Shaping a minibinder for a Kitasatospora DUF952 protein

The starting design is a 69-residue helical minibinder that lies against its target, a DUF952 domain-containing protein from Kitasatospora, mainly through its first and third helices. All structures and binding changes here are computed, not measured.

Target: MIYHLAPLDDWLHDPGRPYAAASLLTDGFIHCSADEQTVLAVANAFFAEAQGPLMALLIEESLVEPMVKWEAPDGEPPAGATPGILFPHVYGRLNRTAVVGLEKLERGPDGRWATLLPWS

Starting binder: DEDEKQLLDILLGMIDVFAREGKDAEKLAAFIKENFEEILEEYRKYKRGEITHREFIKWLNSKIKEAGL

Predicted starting complex, target first:
């Protein structure tokens, strides 16, 4: 199981097409995380100010159609990430059939992303 | 060709991101069509190990910016 952080609006946009993360434009691949601890670290590092619902897409790697490369972080990993973890990168659009579940990120009392809850 | 298929999927993703962000996705699609052979050759340099994936993406984004996109 690997995870991708997506604003709900991005996930819902044009659902008849494969999912395209903004990082396809900037980096040429979709960023994923290997565990929930790392998902929360990434959310707090890069989505701290995000407005609206933030989702974790639960992805079955064996169902992903584009190439997945497990790569070291570029520079320092986000604070709180699992030590020594590699990051799965999807080199293309994510086929929606590889997404086997959704979880919603919830903020704790301090305003930081603290938990993932099953959605719908 | 497998390289061509992989490149096209990334490029379609870039077009989809442009559209979602309210940018001129039709102009980007036209740029890609007009320059496809050059983009594919640069991508193949990456596949051969002559440049990195990051260098390819930087090159491509530079070309997109030069086109006024």
């Amino acid at each position: 199981m690997i995870y991708h952080l997506a604003p709900l609006d991005d996930w819902l946009h044009d659902p008849g097409r494969p999912y395209a993360a903004a990082s396809l434009l900037t980096d040429g691949f979709i960023h994923c995380s290997a565990d929930e601890q790392t998902v929360l670290a990434v959310a707090n590092a890069f989505f701290a100010e995000a407005q609206g619902p933030l989702m974790a897409l639960l992805i079955e790697e064996s169902l992903v159609e584009p190439m997945v490369k497990w790569e070291a972080p570029d520079g320092e990993p986000p604070a709180g990430a699992t030590p020594g973890i590699l990051f799965p990168h999807v080199y293309g659009r994510l086929n929606r059939t590889a997404v086997v579940g959704l979880e919603k990120l919830e903020r704790g009392p301090d305003g930081r992303w603290a938990t993932l809850l099953p959605w719908s | 060709d497998e390289d061509e298929k992989q490149l096209l999927d990334i490029l379609l993703g870039m077009i989809d991101v442009f559209a979602r962000e309210g940018k001129d996705a039709e102009k980007l699609a036209a740029f890609i069509k007009e320059n496809f052979e050059e983009i594919l050759e640069e991508y193949r340099k990456y596949k051969r190990g002559e440049i990195t994936h990051r260098e390819f993406i930087k090159w491509l984004n530079s070309k997109i910016k030069e086109a006024g996109l």

On the binder's first helix, Met14, Val17 and Phe18 gather around target Leu25. Binder Asp9 and Asp16 form salt bridges with target Arg93, Asp16 also reaches target Arg17, and binder Arg20 pairs with target Asp10. The second helix offers a hydrogen bond from Tyr46 to target Lys69. On the third, His53, Ile57 and Asn61 line the target's stretch from Leu25 to Phe29, while Arg54 pairs with target Asp74.

Each step makes one swap in the incumbent, the best binder so far, and is judged against it.

Problem: How would you characterise the impact of Gln6→Arg on the bound state?

Solution: The modelled bound state is essentially unaltered. This first-helix glutamine has no steady partner, and arginine only grazes target Met67, with no salt bridge to use its charge. Gln6 stays.

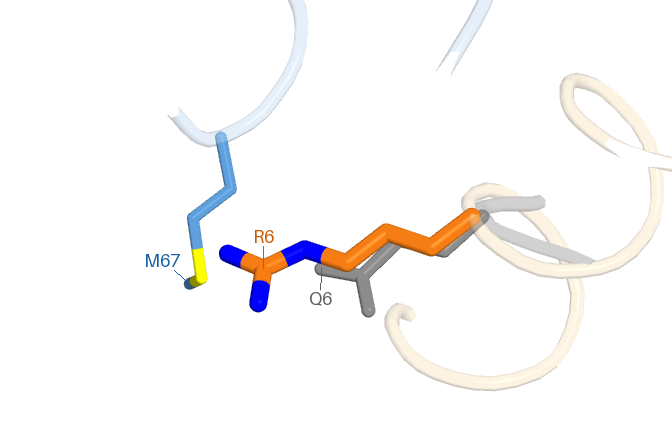
Gln6→Arg near target Met67, with the old side chain gray, the new one orange and target residues blue. Only one of the repeated predictions is pictured each time, with dashes for its possible hydrogen bonds; the text follows the consensus of the predictions, so the two can differ.

Problem: Could you help me understand how Ile57→Met affects recognition of the target?

Solution: Predicted recognition improves. Both side chains rest against target Asp27 and Gly28, and binder His53 loses its touch on Gly28. The contacts alone don't explain the gain, though flexible, unbranched methionine may fit this surface better. Met57 enters the incumbent.

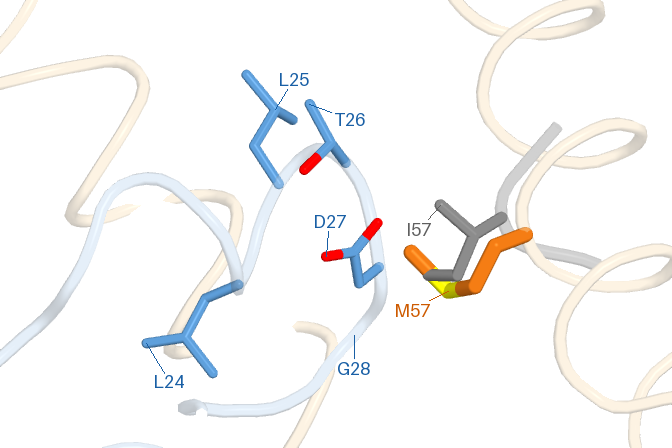
Ile57→Met beside target residues Leu24 to Gly28.

Problem: What does Leu12→Glu do to the binder's affinity?

Solution: It raises the predicted affinity. Leucine merely leans on target Arg93, whereas glutamate forms a salt bridge with it. Answering this loop residue's positive charge is the likely benefit. Glu12 is carried forward with Met57.

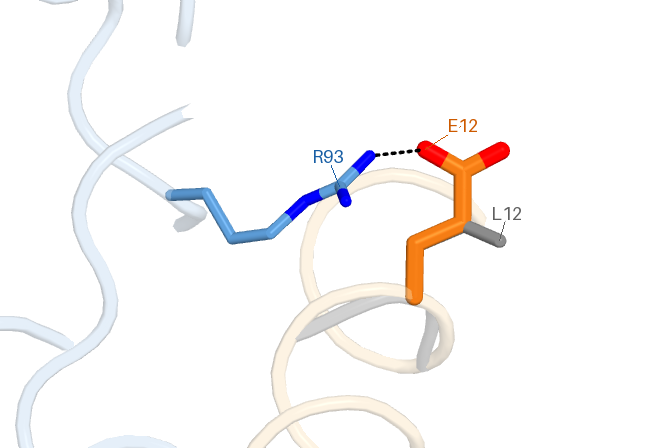
Leu12→Glu beside target Arg93.

Problem: Is His53→Asn an upgrade?

Solution: No, it is predicted to be more of a sidegrade. In the current incumbent, histidine touches target Gly28 again, meets Tyr91 and hydrogen-bonds to the backbone of Asp27. Asparagine keeps only the hydrogen bond, suggesting that the ring's contacts add little. His53 stays.

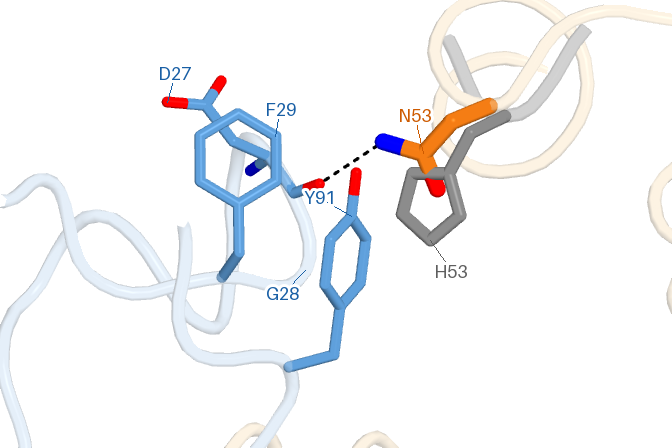
His53→Asn near target Asp27, Gly28, Phe29 and Tyr91.

Problem: How does Tyr46→Met affect the bound state?

Solution: Its computed stability is about the same. Methionine gives up the second helix's hydrogen bond to target Lys69 and finds no lasting replacement, so that bond appears dispensable. The incumbent stands.

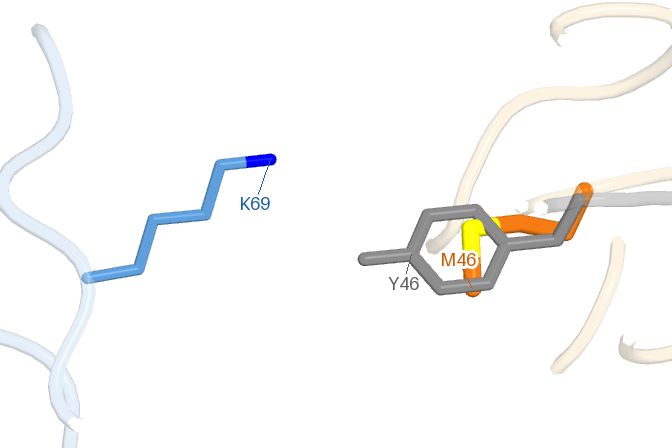
Tyr46→Met near target Lys69.

Problem: I wonder what His53→Ser means for recognition?

Solution: Recognition looks essentially the same in the model. Serine only brushes target Asp27 and Tyr91, while binder Ile10 gains contact with target Gly28. Even histidine's hydrogen bond to the backbone seems optional. The swap is not kept.

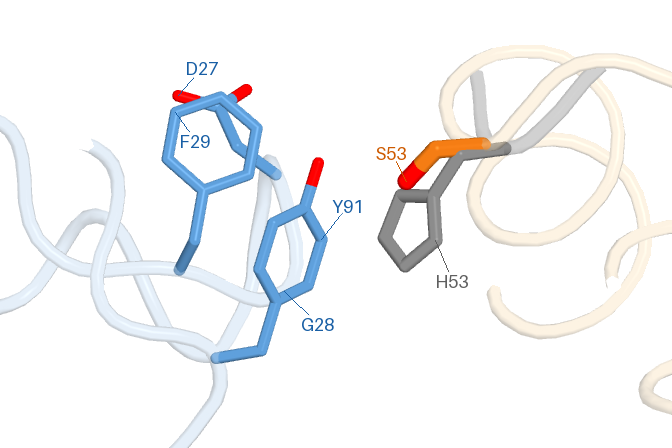
His53→Ser near target Asp27, Gly28, Phe29 and Tyr91.

Problem: What does Val17→Ile do to affinity?

Solution: Nothing meaningful; predicted affinity holds steady. Valine sits against target Ala22 and Leu25, and isoleucine extends that to Ala20 and Ala21. This nonpolar patch has room for an extra carbon, but more contacts need not mean a better design. Val17 remains.

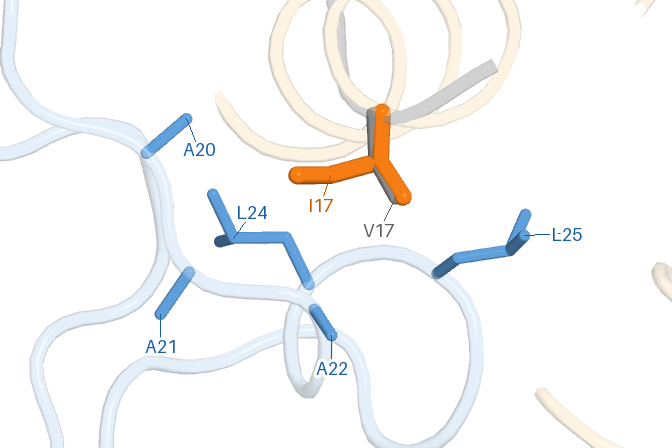
Val17→Ile among target Ala20, Ala21, Ala22, Leu24 and Leu25.

Problem: Is Tyr46→Trp an upgrade?

Solution: No, a predicted downgrade. Tryptophan trades the hydrogen bond to target Lys69 for contact with target Tyr91. Methionine lost the same bond harmlessly, so the larger ring's fit is the likelier trouble. Tyr46 stays.

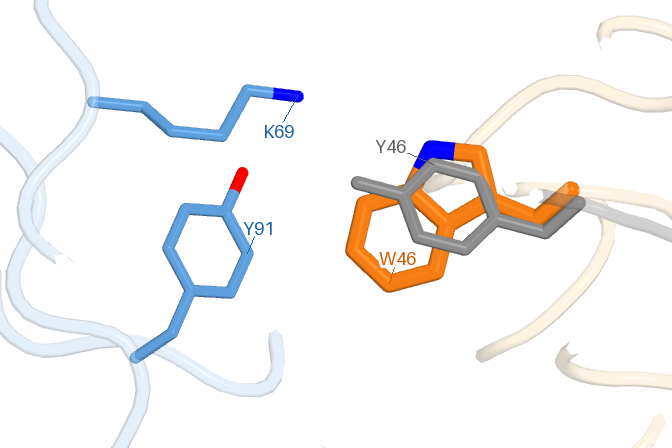
Tyr46→Trp near target Lys69 and Tyr91.

Problem: What impact does Asp16→Gln have on the bound state?

Solution: The predicted bound state is about as stable. Salt bridges to target Arg17 and Arg93 give way to hydrogen bonds with Arg93 and the Pro18 backbone, plus contact with Arg17 and Ala20. Binder Asp9 takes over Glu12's bridge to Arg93, while binder Gln6 and Ile10 lose their contacts with target Met67 and Tyr91. These exchanges seem to cancel, and Asp16 stays.

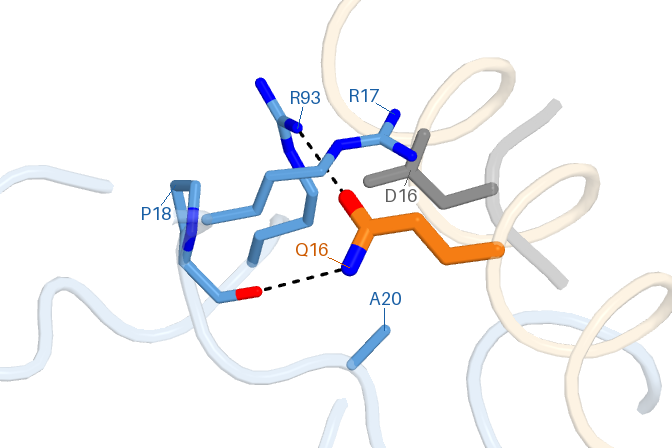
Asp16→Gln among target Arg17, Pro18, Ala20 and Arg93.

Problem: Can you explain the effect of Arg20→Glu on recognition?

Solution: Modelled recognition hardly changes. Reversing the charge removes the salt bridge to target Asp10 and the hydrogen bond to the target's Ala20 backbone, leaving contact with target His13. Those links may be worth little because water competes for them. The incumbent is unchanged.

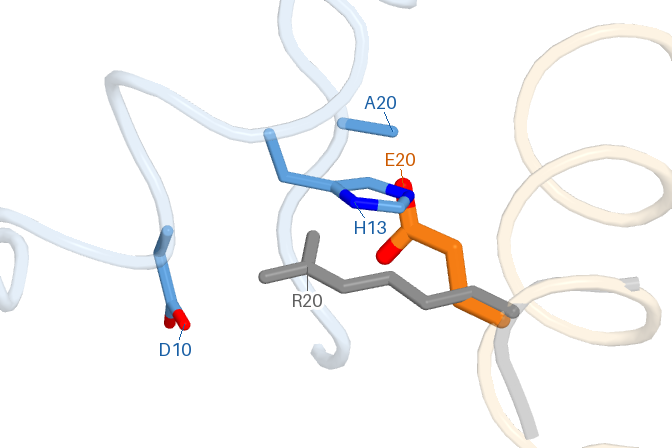
Arg20→Glu near target Asp10, His13 and Ala20.

Problem: What happens to affinity with Met57→Ser?

Solution: Predicted affinity falls sharply. Serine hydrogen-bonds to the backbone of target Asp27 and Gly28 but no longer lies snugly against Gly28. The first helix's salt bridges also reshuffle, with Glu12 turning from target Arg93 to Arg17. The new bonds apparently cannot replace the nonpolar cover that methionine or isoleucine gives. Met57 stays.

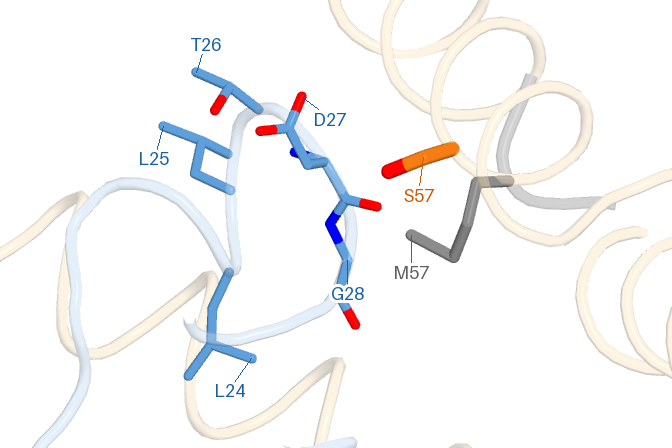
Met57→Ser beside target residues Leu24 to Gly28.

Problem: Is Glu4→Ile an upgrade?

Solution: No, a sidegrade by prediction. Neither side chain holds a contact with the target, so making the start of the first helix greasier offers the interface nothing. Glu4 remains.

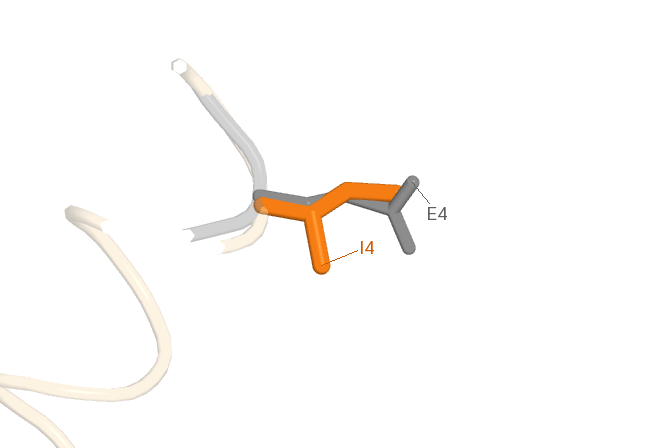
Glu4→Ile, with no target residue close enough to draw.

Problem: How would you describe the bound state after Asp9→Arg?

Solution: It is predicted to be much as before. In the incumbent, aspartate only skims target Pro66 and Tyr91 to Arg93, and arginine settles against Pro66. With Glu12 and Asp16 already pairing with Arg93, this acid may be spare. The swap is set aside.

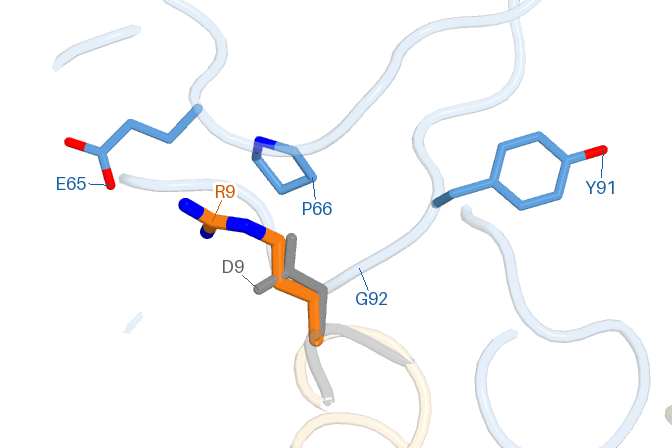
Asp9→Arg near target Glu65, Pro66, Tyr91 and Gly92.

Problem: I wonder how well the binder recognises the target after Gly13→Phe?

Solution: Predicted recognition suffers badly. Glycine lies just within reach of target Leu24 and Arg93. Phenylalanine meets target Ala20, Ala21, Leu24 and Leu25, but the binder shifts, and Gln6, Ile10 and Asp16 lose their close fit against target Met67, Tyr91 and Arg93, respectively. Although new contacts form, the ring probably wedges the helix out of place. Gly13 stays.

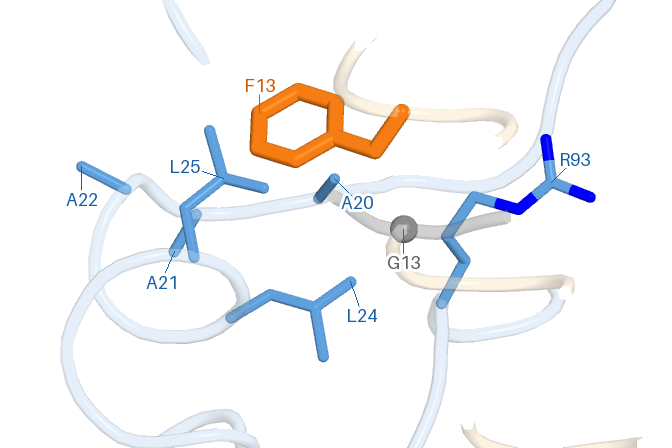
Gly13→Phe among target Ala20 to Ala22, Leu24, Leu25 and Arg93.

Problem: What does Asp16→Tyr do to affinity?

Solution: Computed affinity holds steady. Tyrosine forfeits both salt bridges, but hydrogen-bonds to target Asp14 and rests against target Ala20 and Arg93. Binder Glu12 also loses its bridge, and binder Val17 trades target Ala22 for Leu24. As with glutamine, other contacts seem able to stand in for charge. Asp16 remains.

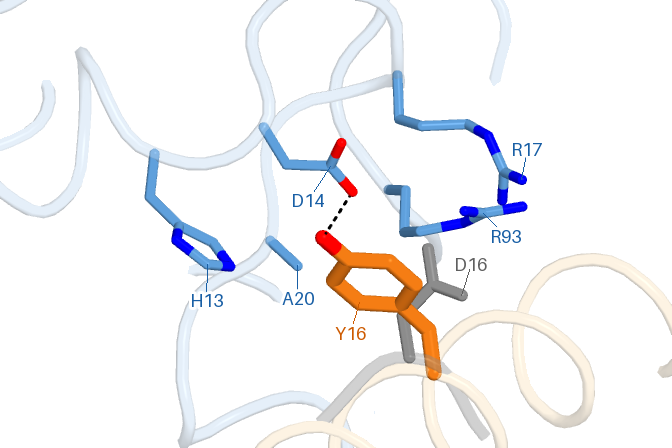
Asp16→Tyr near target His13, Asp14, Arg17, Ala20 and Arg93.

Problem: Is Met14→Ile an upgrade?

Solution: No, the model makes it a downgrade. Both residues touch target Leu25, but with isoleucine the binder's contacts around target Arg93 rearrange and Gln6 leaves target Met67. The cause is unclear; branching near the backbone may suit this spot less well than methionine's pliable chain. Met14 stays.

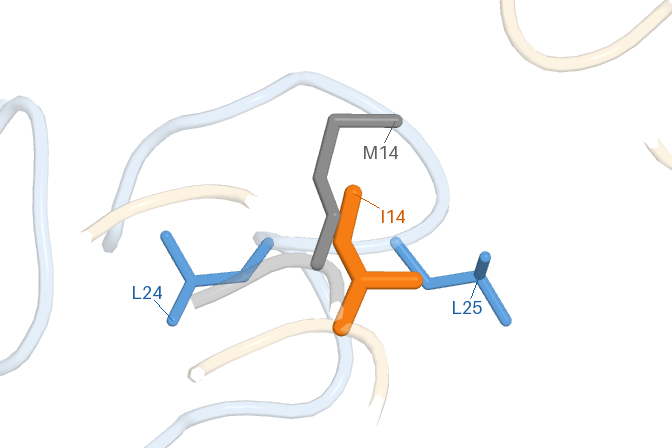
Met14→Ile beside target Leu24 and Leu25.

Problem: How does the bound state respond to Val17→Asn?

Solution: It is predicted to be strongly destabilised. Asparagine still touches target Ala22 and Leu25 and adds a hydrogen bond to the Ala21 backbone, while binder Arg20 loses its bond to target Ala20. Since isoleucine is tolerated, the likely cost is burying a polar amide in a nonpolar patch. Val17 is kept.

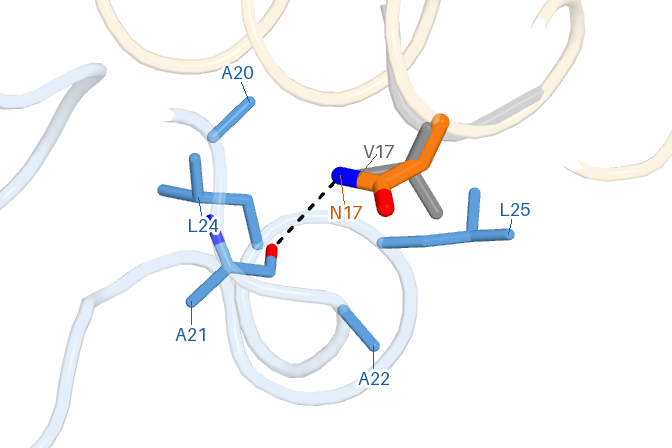
Val17→Asn among target Ala20, Ala21, Ala22, Leu24 and Leu25.

Problem: Could you tell me what Gly13→Lys does to recognition?

Solution: Recognition is predicted to be far poorer. The model finds no convincing placement for the binder, so there are no new contacts to read. A long, positive side chain near target Leu24 and Arg93 could bring both crowding and repulsion, and the phenylalanine result suggests that bulk is enough to hurt. Gly13 stays.

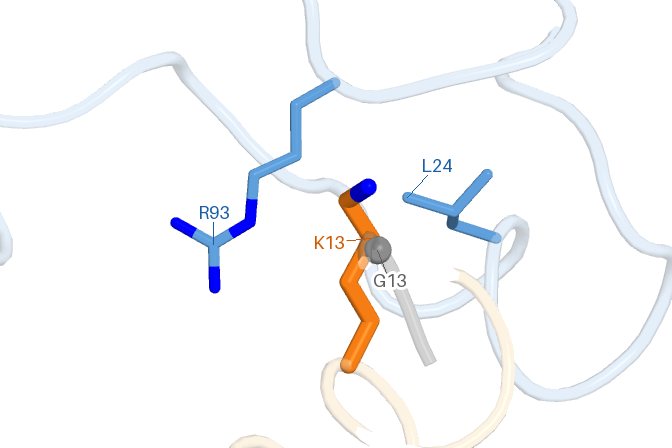
Gly13→Lys near target Leu24 and Arg93.

The best design overall carries Leu12→Glu/Ile57→Met. It is predicted to bind far better than the start, with a confidently modelled interface.

Final binder: DEDEKQLLDILEGMIDVFAREGKDAEKLAAFIKENFEEILEEYRKYKRGEITHREFMKWLNSKIKEAGL

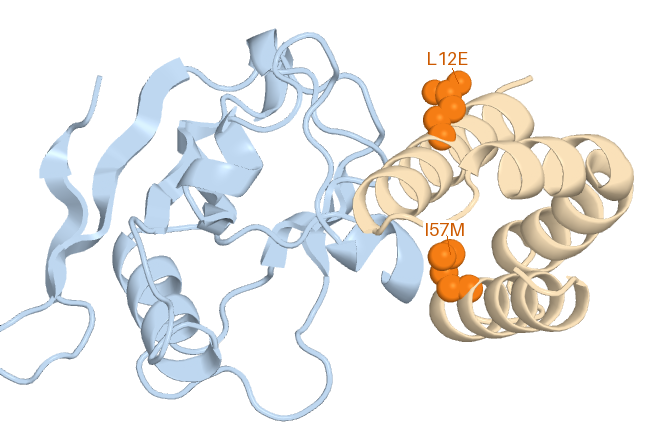
The final complex, with the target pale blue, the binder pale orange and the side chains that differ from the start as orange spheres.

The predictions favor a close, largely nonpolar fit along the target's stretch from Ala20 to Gly28. On the binder, that means glycine at 13, methionine rather than isoleucine at 14, valine or isoleucine at 17, and methionine at 57 to cover target Asp27 and Gly28. They also favor glutamate over leucine at 12, facing target Arg93. Binder Phe18, Arg54 and Asn61 make contacts too, but their worth is untested.

Binder positions 4, 6, 9, 16, 20 and 53 accept the swaps tried without predicted gain, and 46 accepts methionine. The things to avoid are bulk at 13, tryptophan at 46, and small polar side chains at 17 or 57, even when they add hydrogen bonds.